# Fitting an antibody to a helical patch of a kinesin light chain-like protein

A leucine near the end of a helix sits at the centre of this site, where the antibody's heavy and light chains meet. The target is a kinesin light chain-like protein from *Paramuricea clavata*, possibly a single domain of it. All structures and binding outcomes here come from computation, and none has been measured.

Target sequence: MNDYKSALESHQHALQIRLKLFGEDHSDTAANYDNIGDTQHEMKDYKSALESKQKALQIRLKLFEEGHSDTATVEVMTAFQLHNT

Starting antibody Fv: VH: EVQLQESGPSLVKPSQTLSLTCSVTGDSVSRHSWSWIRKFPGNKLEYMGYIFNDGDTAYHPSLKSRISITRDTSKNQYYLQLNSVTTEDTATYYCARADGEYWGQGTSVTVSS VL: DIVLTQSPATLSVTPGDSVSLSCRASQSVYDGLHWYQQKSHESPRLLIKYISTLLSGIPSRFSGSGSGTDFTLSINSVETEDFGMYFCQQLDEIIATFGGGTKLEIK

Predicted structure:
């Protein structure tokens, strides 16, 4: 439990740096939200864990859409959204 | 497909201002954060500073009094100005996306009388 | 300032040898530790981010490990294209810093 609180503080510190350097729409920022969510889950804060994981997914879907709008395959976005709802 | 290219003088006299341009293709200057890095003789690398996607900047404390990083989103370029150069500013200068995944080729700058 | 100390300064090996390059931080850097390669007349190339995550296109003979203040880049069976400079970089502060580098050269 104490290790998870310290890990959460470290992930939150890293998140502030990545948000400033890379912005929200970056795969490293999404991974950071995943790590926060994993730690919140281990602390049994399941509501916060879900919110963090949803934020990571939201970012990844946006990055996938942007990559494919330049290269032409949008149908994969629909499949991903259906699979994860 | 993201490409960065530095341009500017290769020789600058002491006390002058070093001005470099980074031209970016395949990505938008306004959507990311961008950095200037330099490599001194002897292979030491130094982050000089950043321009963030919101247009704010952060500079290495030792350079803060003489450095300026700016951008022009209509030209998809960003710039380095380093005032009052000395021979200690002789280096290869790189532009790079802030996440370190894309770098320019580097441009060699000598500060000499 | 977080100071990164790399050792050895130079490592002379024969192709096929396996090697480990050390990076030590003056204070704990959580997971914000990257590794770059720079060959002669080239720009730095990001190899590994966040201690152990290989970038796409980087050969699997490269790996990263460590925690706290002690980090290692390992190359299993060095190839001739691997010779050059290797730098660690911290990302635990807004202004990143690099280590002094390790030169990997042919024996």
């Amino acid at each position: 439990m104490n290790d998870y609180k310290s890990a959460l503080e470290s992930h939150q510190h890293a998140l502030q740096i990545r948000l400033k350097l890379f912005g929200e729409d970056h795969s490293d920022t999404a991974a950071n939200y995943d790590n926060i969510g994993d730690t919140q889950h281990e602390m049994k804060d399941y509501k916060s864990a879900l919110e963090s994981k949803q934020k990571a997914l939201q970012i990844r879907l946006k990055l996938f859409e942007e990559g494919h709008s330049d290269t032409a395959t949008v149908e994969v976005m629909t499949a991903f959204q259906l699979h994860n709802t | 497909e993201v490409q960065l290219q530095e341009s500017g003088p290769s020789l600058v006299k002491p006390s002058q201002t070093l001005s470099l341009t980074c031209s970016v293709t395949g990505d938008s200057v306004s959507r990311h954060s961008w950095s200037w890095i330099r490599k001194f003789p002897g292979n030491k690398l130094e982050y000089m500073g950043y321009i963030f996607n919101d247009g704010d900047t952060a500079y290495h404390p030792s350079l803060k009094s003489r450095i300026s990083i700016t951008r022009d989103t209509s030209k998809n370029q960003y710039y380095l100005q380093l005032n009052s150069v000395t021979t200690e500013d002789t280096a290869t200068y790189y532009c790079a996306r802030a996440d370190g995944e894309y770098w320019g080729q580097g441009t060699s700058v000598t500060v000499s009388s | 300032d977080i100071v990164l100390t790399q050792s050895p300064a130079t490592l002379s090996v024969t192709p096929g040898d396996s090697v480990s390059l050390s990076c030590r931080a003056s204070q704990s850097v959580y997971d914000g530790l990257h590794w770059y390669q720079q060959k002669s007349h080239e720009s730095p190339r990001l190899l590994i981010k966040y201690i152990s995550t290989l970038l796409s296109g980087i050969p699997s003979r490269f790996s990263g490990s460590g925690s706290g203040t002690d980090f290692t880049l390992s190359i299993n069976s060095v190839e001739t294209e691997d010779f050059g400079m290797y730098f660690c970089q911290q990302l635990d502060e807004i202004i990143a810093t690099f280590g002094g580098g390790t030169k990997l050269e042919i024996k």

Binder residues carry H: or L: for the heavy or light chain and are numbered sequentially along each. Target residues have no prefix, so the central leucine is L21. Around it lie hydrophobic I17 and F22 and charged R18, K20 and D28. Each mutant is built on, and compared with, the best design so far, called the working design.

## The charged rim at R18, K20 and D28

The modelled interface after H:D54I+L:D31S is plausibly less stable. H:D54 forms a salt bridge with K20, whereas isoleucine finds no lasting contact. Serine reduces the L:D31 salt bridge with R18 to a hydrogen bond, and L:L91 loses touch with F22. Weaker charge pairing is the likely cost, though neither mutation is isolated.

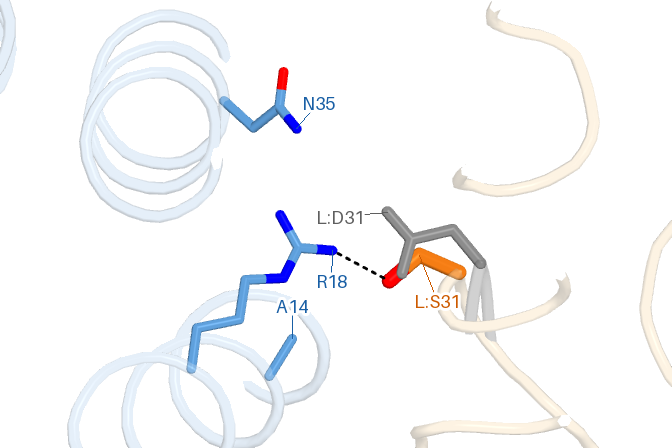
L:D31S near A14, R18 and N35, with the old side chain gray, the new one orange and target residues blue. These views use one predicted model apiece and draw its polar contacts as dashes; only those that persist from model to model count as bonds in the text.

As for L:D31L+L:Y50K, the binder is predicted to end up binding far worse. L:Y50, in CDR-L2, normally lies against R18 and D28 and hydrogen-bonds to D28. The mutant cannot be placed reliably, but removing an acid and adding a positive charge beside R18 is probably unfavorable.

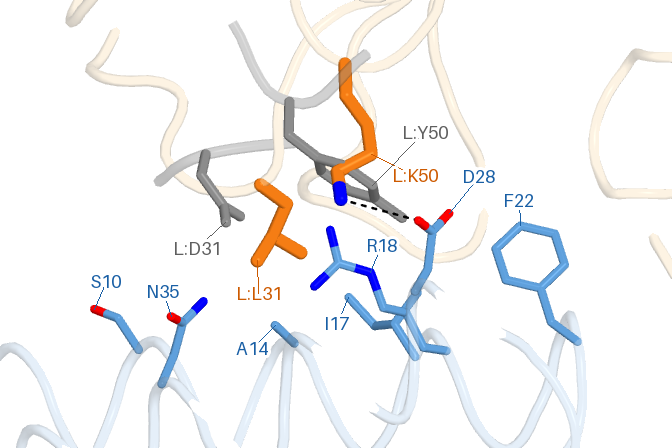
L:D31L+L:Y50K with S10, A14, I17, R18, F22, D28 and N35.

## The CDR3 loops over L21, F22 and H26

If L:L91Q is engineered into this binder, the target is expected to find it a tighter partner. Leucine touches L21 and F22, while glutamine keeps only L21, so the contacts do not explain the gain. This mutant becomes the working design.

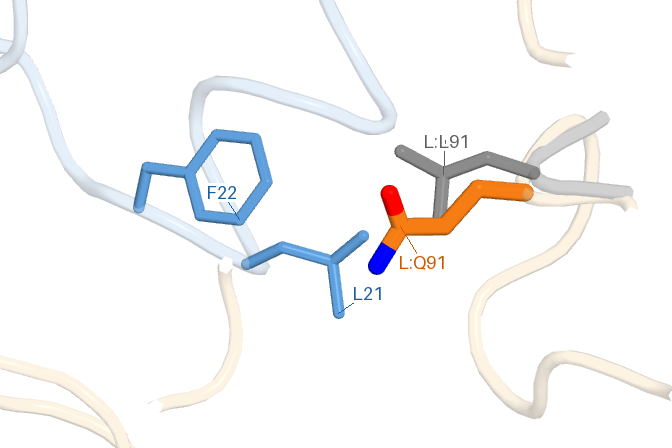
L:L91Q beside L21 and F22.

The H:D99E mutant is computed to engage the target about as strongly as the working design does. Both acids touch F22 and hydrogen-bond to H26. The longer glutamate also rests against H26, but L:I94 loses contact with L21, perhaps an even trade. The mutation is set aside.

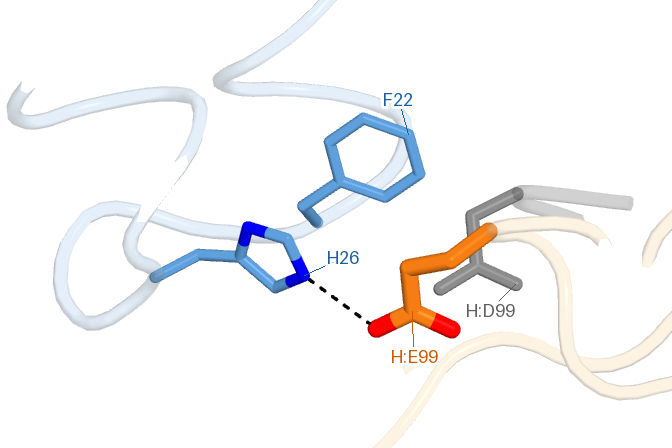
H:D99E beside F22 and H26.

## The flanks at CDR-H2 and CDR-L1

After H:F52L+L:G32D, the predicted interface is less stable. Leucine preserves the ring's contacts with K20 and L21, and aspartate makes a salt bridge to R18, which glycine only grazes. However, L:Y30 loses its packing and hydrogen bond with H11. A new salt bridge need not pay off when its surroundings also change.

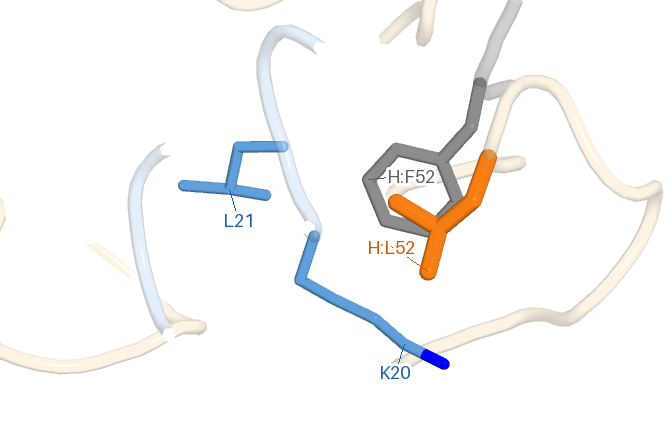
H:F52L against K20 and L21.

With H:D99N+L:Y30P, the binder ends up binding far worse in the model. Asparagine stays on F22 but drops the hydrogen bond to H26, while proline keeps S10 and gives up H11. Contacts from H:A98 to F22 and from L:I94 to L21 also disappear. The lost H26 bond, proline's constraint on the loop, or both could be responsible.

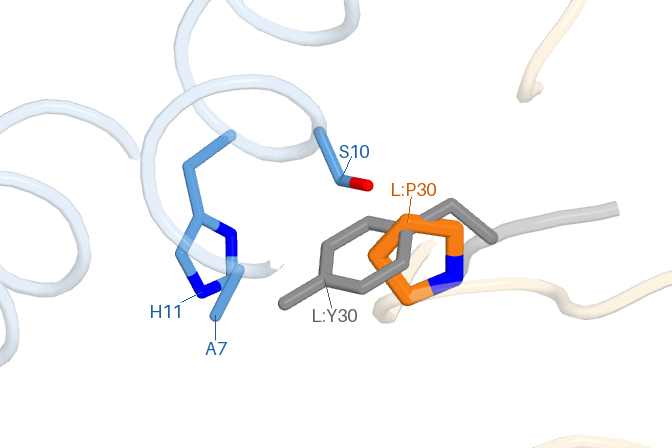
L:Y30P near A7, S10 and H11.

If L:D31W+L:K49Y is introduced, the target is expected to find the binder a far looser partner. The mutations remove the acid paired with R18 and the framework lysine paired with D28. No dependable bound arrangement emerges, but bulky aromatics seem poor substitutes for these charges.

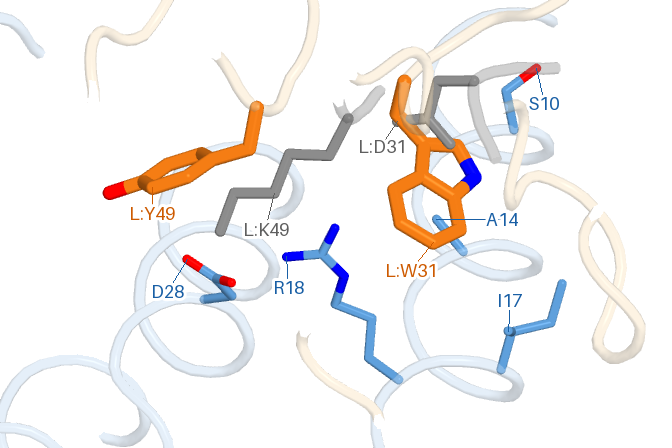
L:D31W+L:K49Y with S10, A14, I17, R18 and D28.

The H:F52D+H:D56Q mutant is predicted to engage the target less strongly than the working design. Phenylalanine covers K20 and L21, whereas aspartate only brushes K20. Glutamine loses the H:D56 salt bridge to K20, and L:I94 slips off L21. Lysine has a hydrocarbon stem and a charged tip, and this mutant appears to serve both less well.

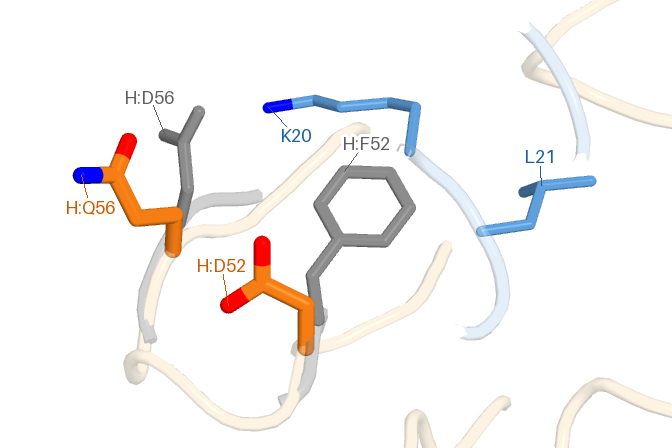
H:F52D+H:D56Q beside K20 and L21.

The computed interface after L:Y30F+L:Q91L is plausibly as stable as before. Phenylalanine still lies against S10 and H11 but lacks the hydroxyl that bonds to H11. The restored leucine regains F22. Since this reverses an earlier gain, phenylalanine may be compensating, though it is not tested alone. The working design keeps L:Y30 and L:Q91.

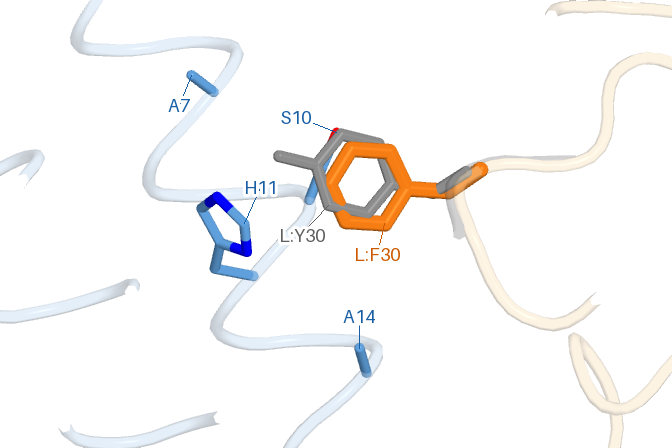
L:Y30F with A7, S10, H11 and A14.

## The light chain opposite D28

As for L:D31T+L:K49R, predicted binding ends up far worse. Threonine offers R18 a hydrogen bond in place of a salt bridge. Arginine maintains the pairing with D28, while L:I94 loses L21. As with serine earlier, the missing charge at L:D31 is a reasonable suspect, although arginine's bulk may contribute.

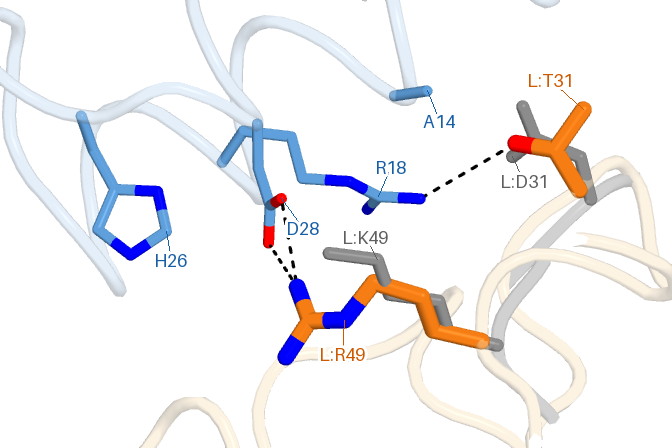
L:D31T+L:K49R with A14, R18, H26 and D28.

If H:A98K+L:Y50F is built in, the target is predicted to find the binder a much looser partner. A long, charged lysine replaces the small alanine against F22, and L:Y50 loses the hydroxyl suited to bonding with D28. The mutant's placement is uncertain, so crowding and a lost hydrogen bond are only possible explanations.

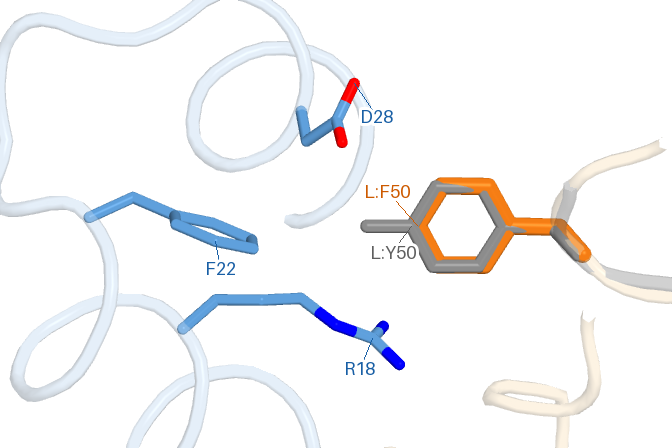
L:Y50F, with the mutant laid onto the earlier design's pose, near R18, F22 and D28.

## The helix face from S10 to A14

The H:D99E+L:D92M mutant engages the target more strongly in the model than the working design does. Methionine retains the backbone hydrogen bond to H13 and adds packing against H13 and A14. Glutamate again adds contact with H26, and L:I94 again leaves L21. Because H:D99E alone makes little difference, the gain probably comes from methionine's flexible, nonpolar side chain settling on the helix. Both mutations are carried forward.

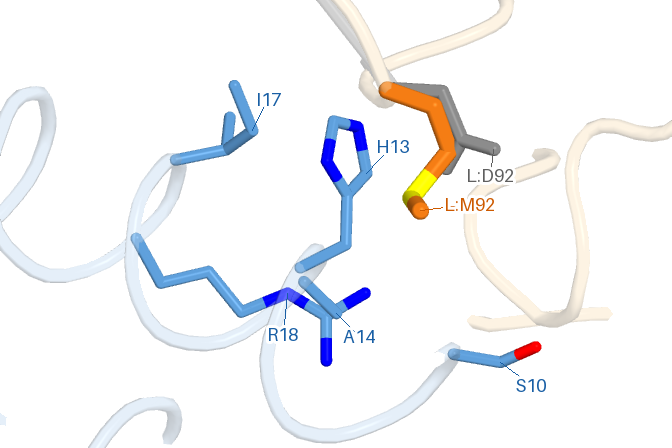
L:D92M with S10, H13, A14, I17 and R18.

The modelled interface after H:Y50G+L:Y30G is plausibly more stable. The heavy-chain tyrosine's contact with L21 vanishes. The light-chain tyrosine, by now resting only on S10, gives way to a glycine that scarcely reaches it. Meanwhile, H:N53 gains a hydrogen bond to the F22 backbone, and H:D56 settles against K20. Removing the rings may let CDR-H2 sit more closely. Both glycines join the working design.

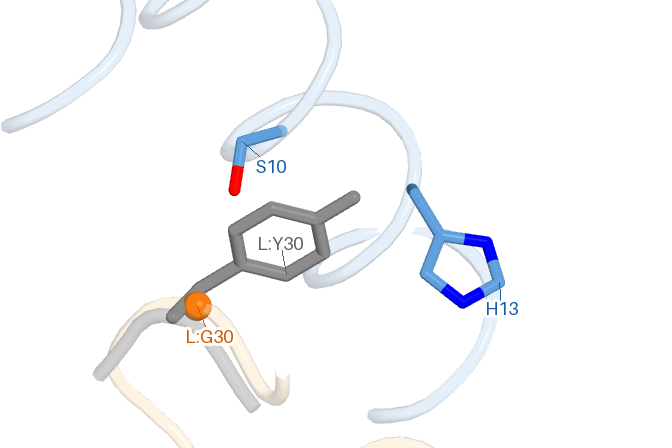
L:Y30G near S10 and H13.

## CDR-L2 between R18 and D28

With H:D54L+L:Y50G, the binder is computed to bind far worse. Neither new residue holds a contact, so the H:D54 salt bridge to K20 goes, along with the tyrosine's hold on R18 and D28. The newly gained H:N53 bond and H:D56 packing also disappear. This tyrosine may be harder to spare than those just removed, but the lost acid clouds the comparison.

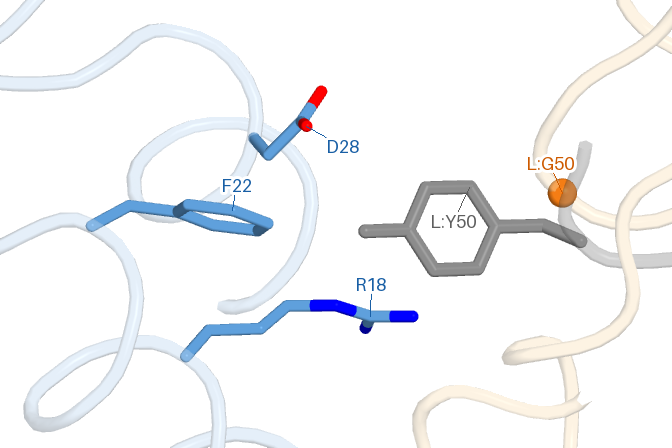
L:Y50G with R18, F22 and D28.

If L:G32S+L:Y50E is engineered in, the target is expected to find the binder a far looser partner. Serine hydrogen-bonds to R18, and glutamate lies against that arginine and forms a salt bridge. H:S33 gains packing with L21, and L:D31 bonds to N35. Yet glutamate puts a negative charge beside D28, where tyrosine offers a hydrogen bond, and H:N53 loses the F22 backbone. Repulsion plausibly outweighs the additions.

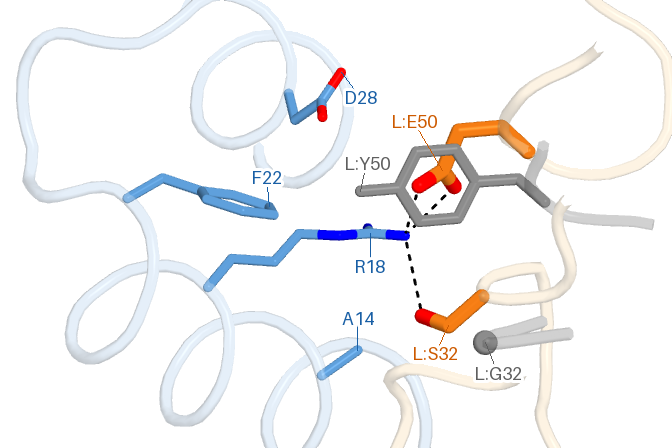
L:G32S+L:Y50E with A14, R18, F22 and D28.

## The whole interface

The best design carries H:Y50G+H:D99E+L:Y30G+L:L91Q+L:D92M and is predicted to bind far better than the starting antibody. Its confidently modelled interface also shows H:R31 pairing with E66, and L:I94 touching I17, K20 and L21.

Final sequence: VH: EVQLQESGPSLVKPSQTLSLTCSVTGDSVSRHSWSWIRKFPGNKLEYMGGIFNDGDTAYHPSLKSRISITRDTSKNQYYLQLNSVTTEDTATYYCARAEGEYWGQGTSVTVSS VL: DIVLTQSPATLSVTPGDSVSLSCRASQSVGDGLHWYQQKSHESPRLLIKYISTLLSGIPSRFSGSGSGTDFTLSINSVETEDFGMYFCQQQMEIIATFGGGTKLEIK

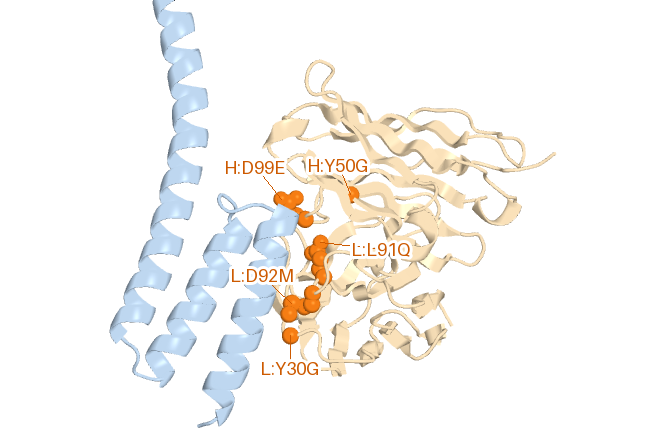
The final complex, with the target pale blue, the binder pale orange and side chains that differ from the start as orange spheres.

The predictions favor a binder that covers L21 and F22 while matching the surrounding charges. At the centre, that means aromatic H:F52, hydrophobic L:I94, small H:A98 and polar L:Q91, with nonpolar L:M92 extending the packing to H13 and A14. At the rim, they favor the acids H:D54 and H:D56 for K20, L:D31 for R18, and either H:D99 or H:E99 for H26. D28 is best served by basic L:K49 and the hydroxyl of L:Y50, whose ring also meets R18. Most of these preferences are inferred from paired mutations.

The predictions disfavor neutralizing the rim acids, replacing L:Y50 or placing a negative charge beside D28. Not every contact needs preserving, however: H:G50 and L:G30, taken together, are favored over the tyrosines they replace.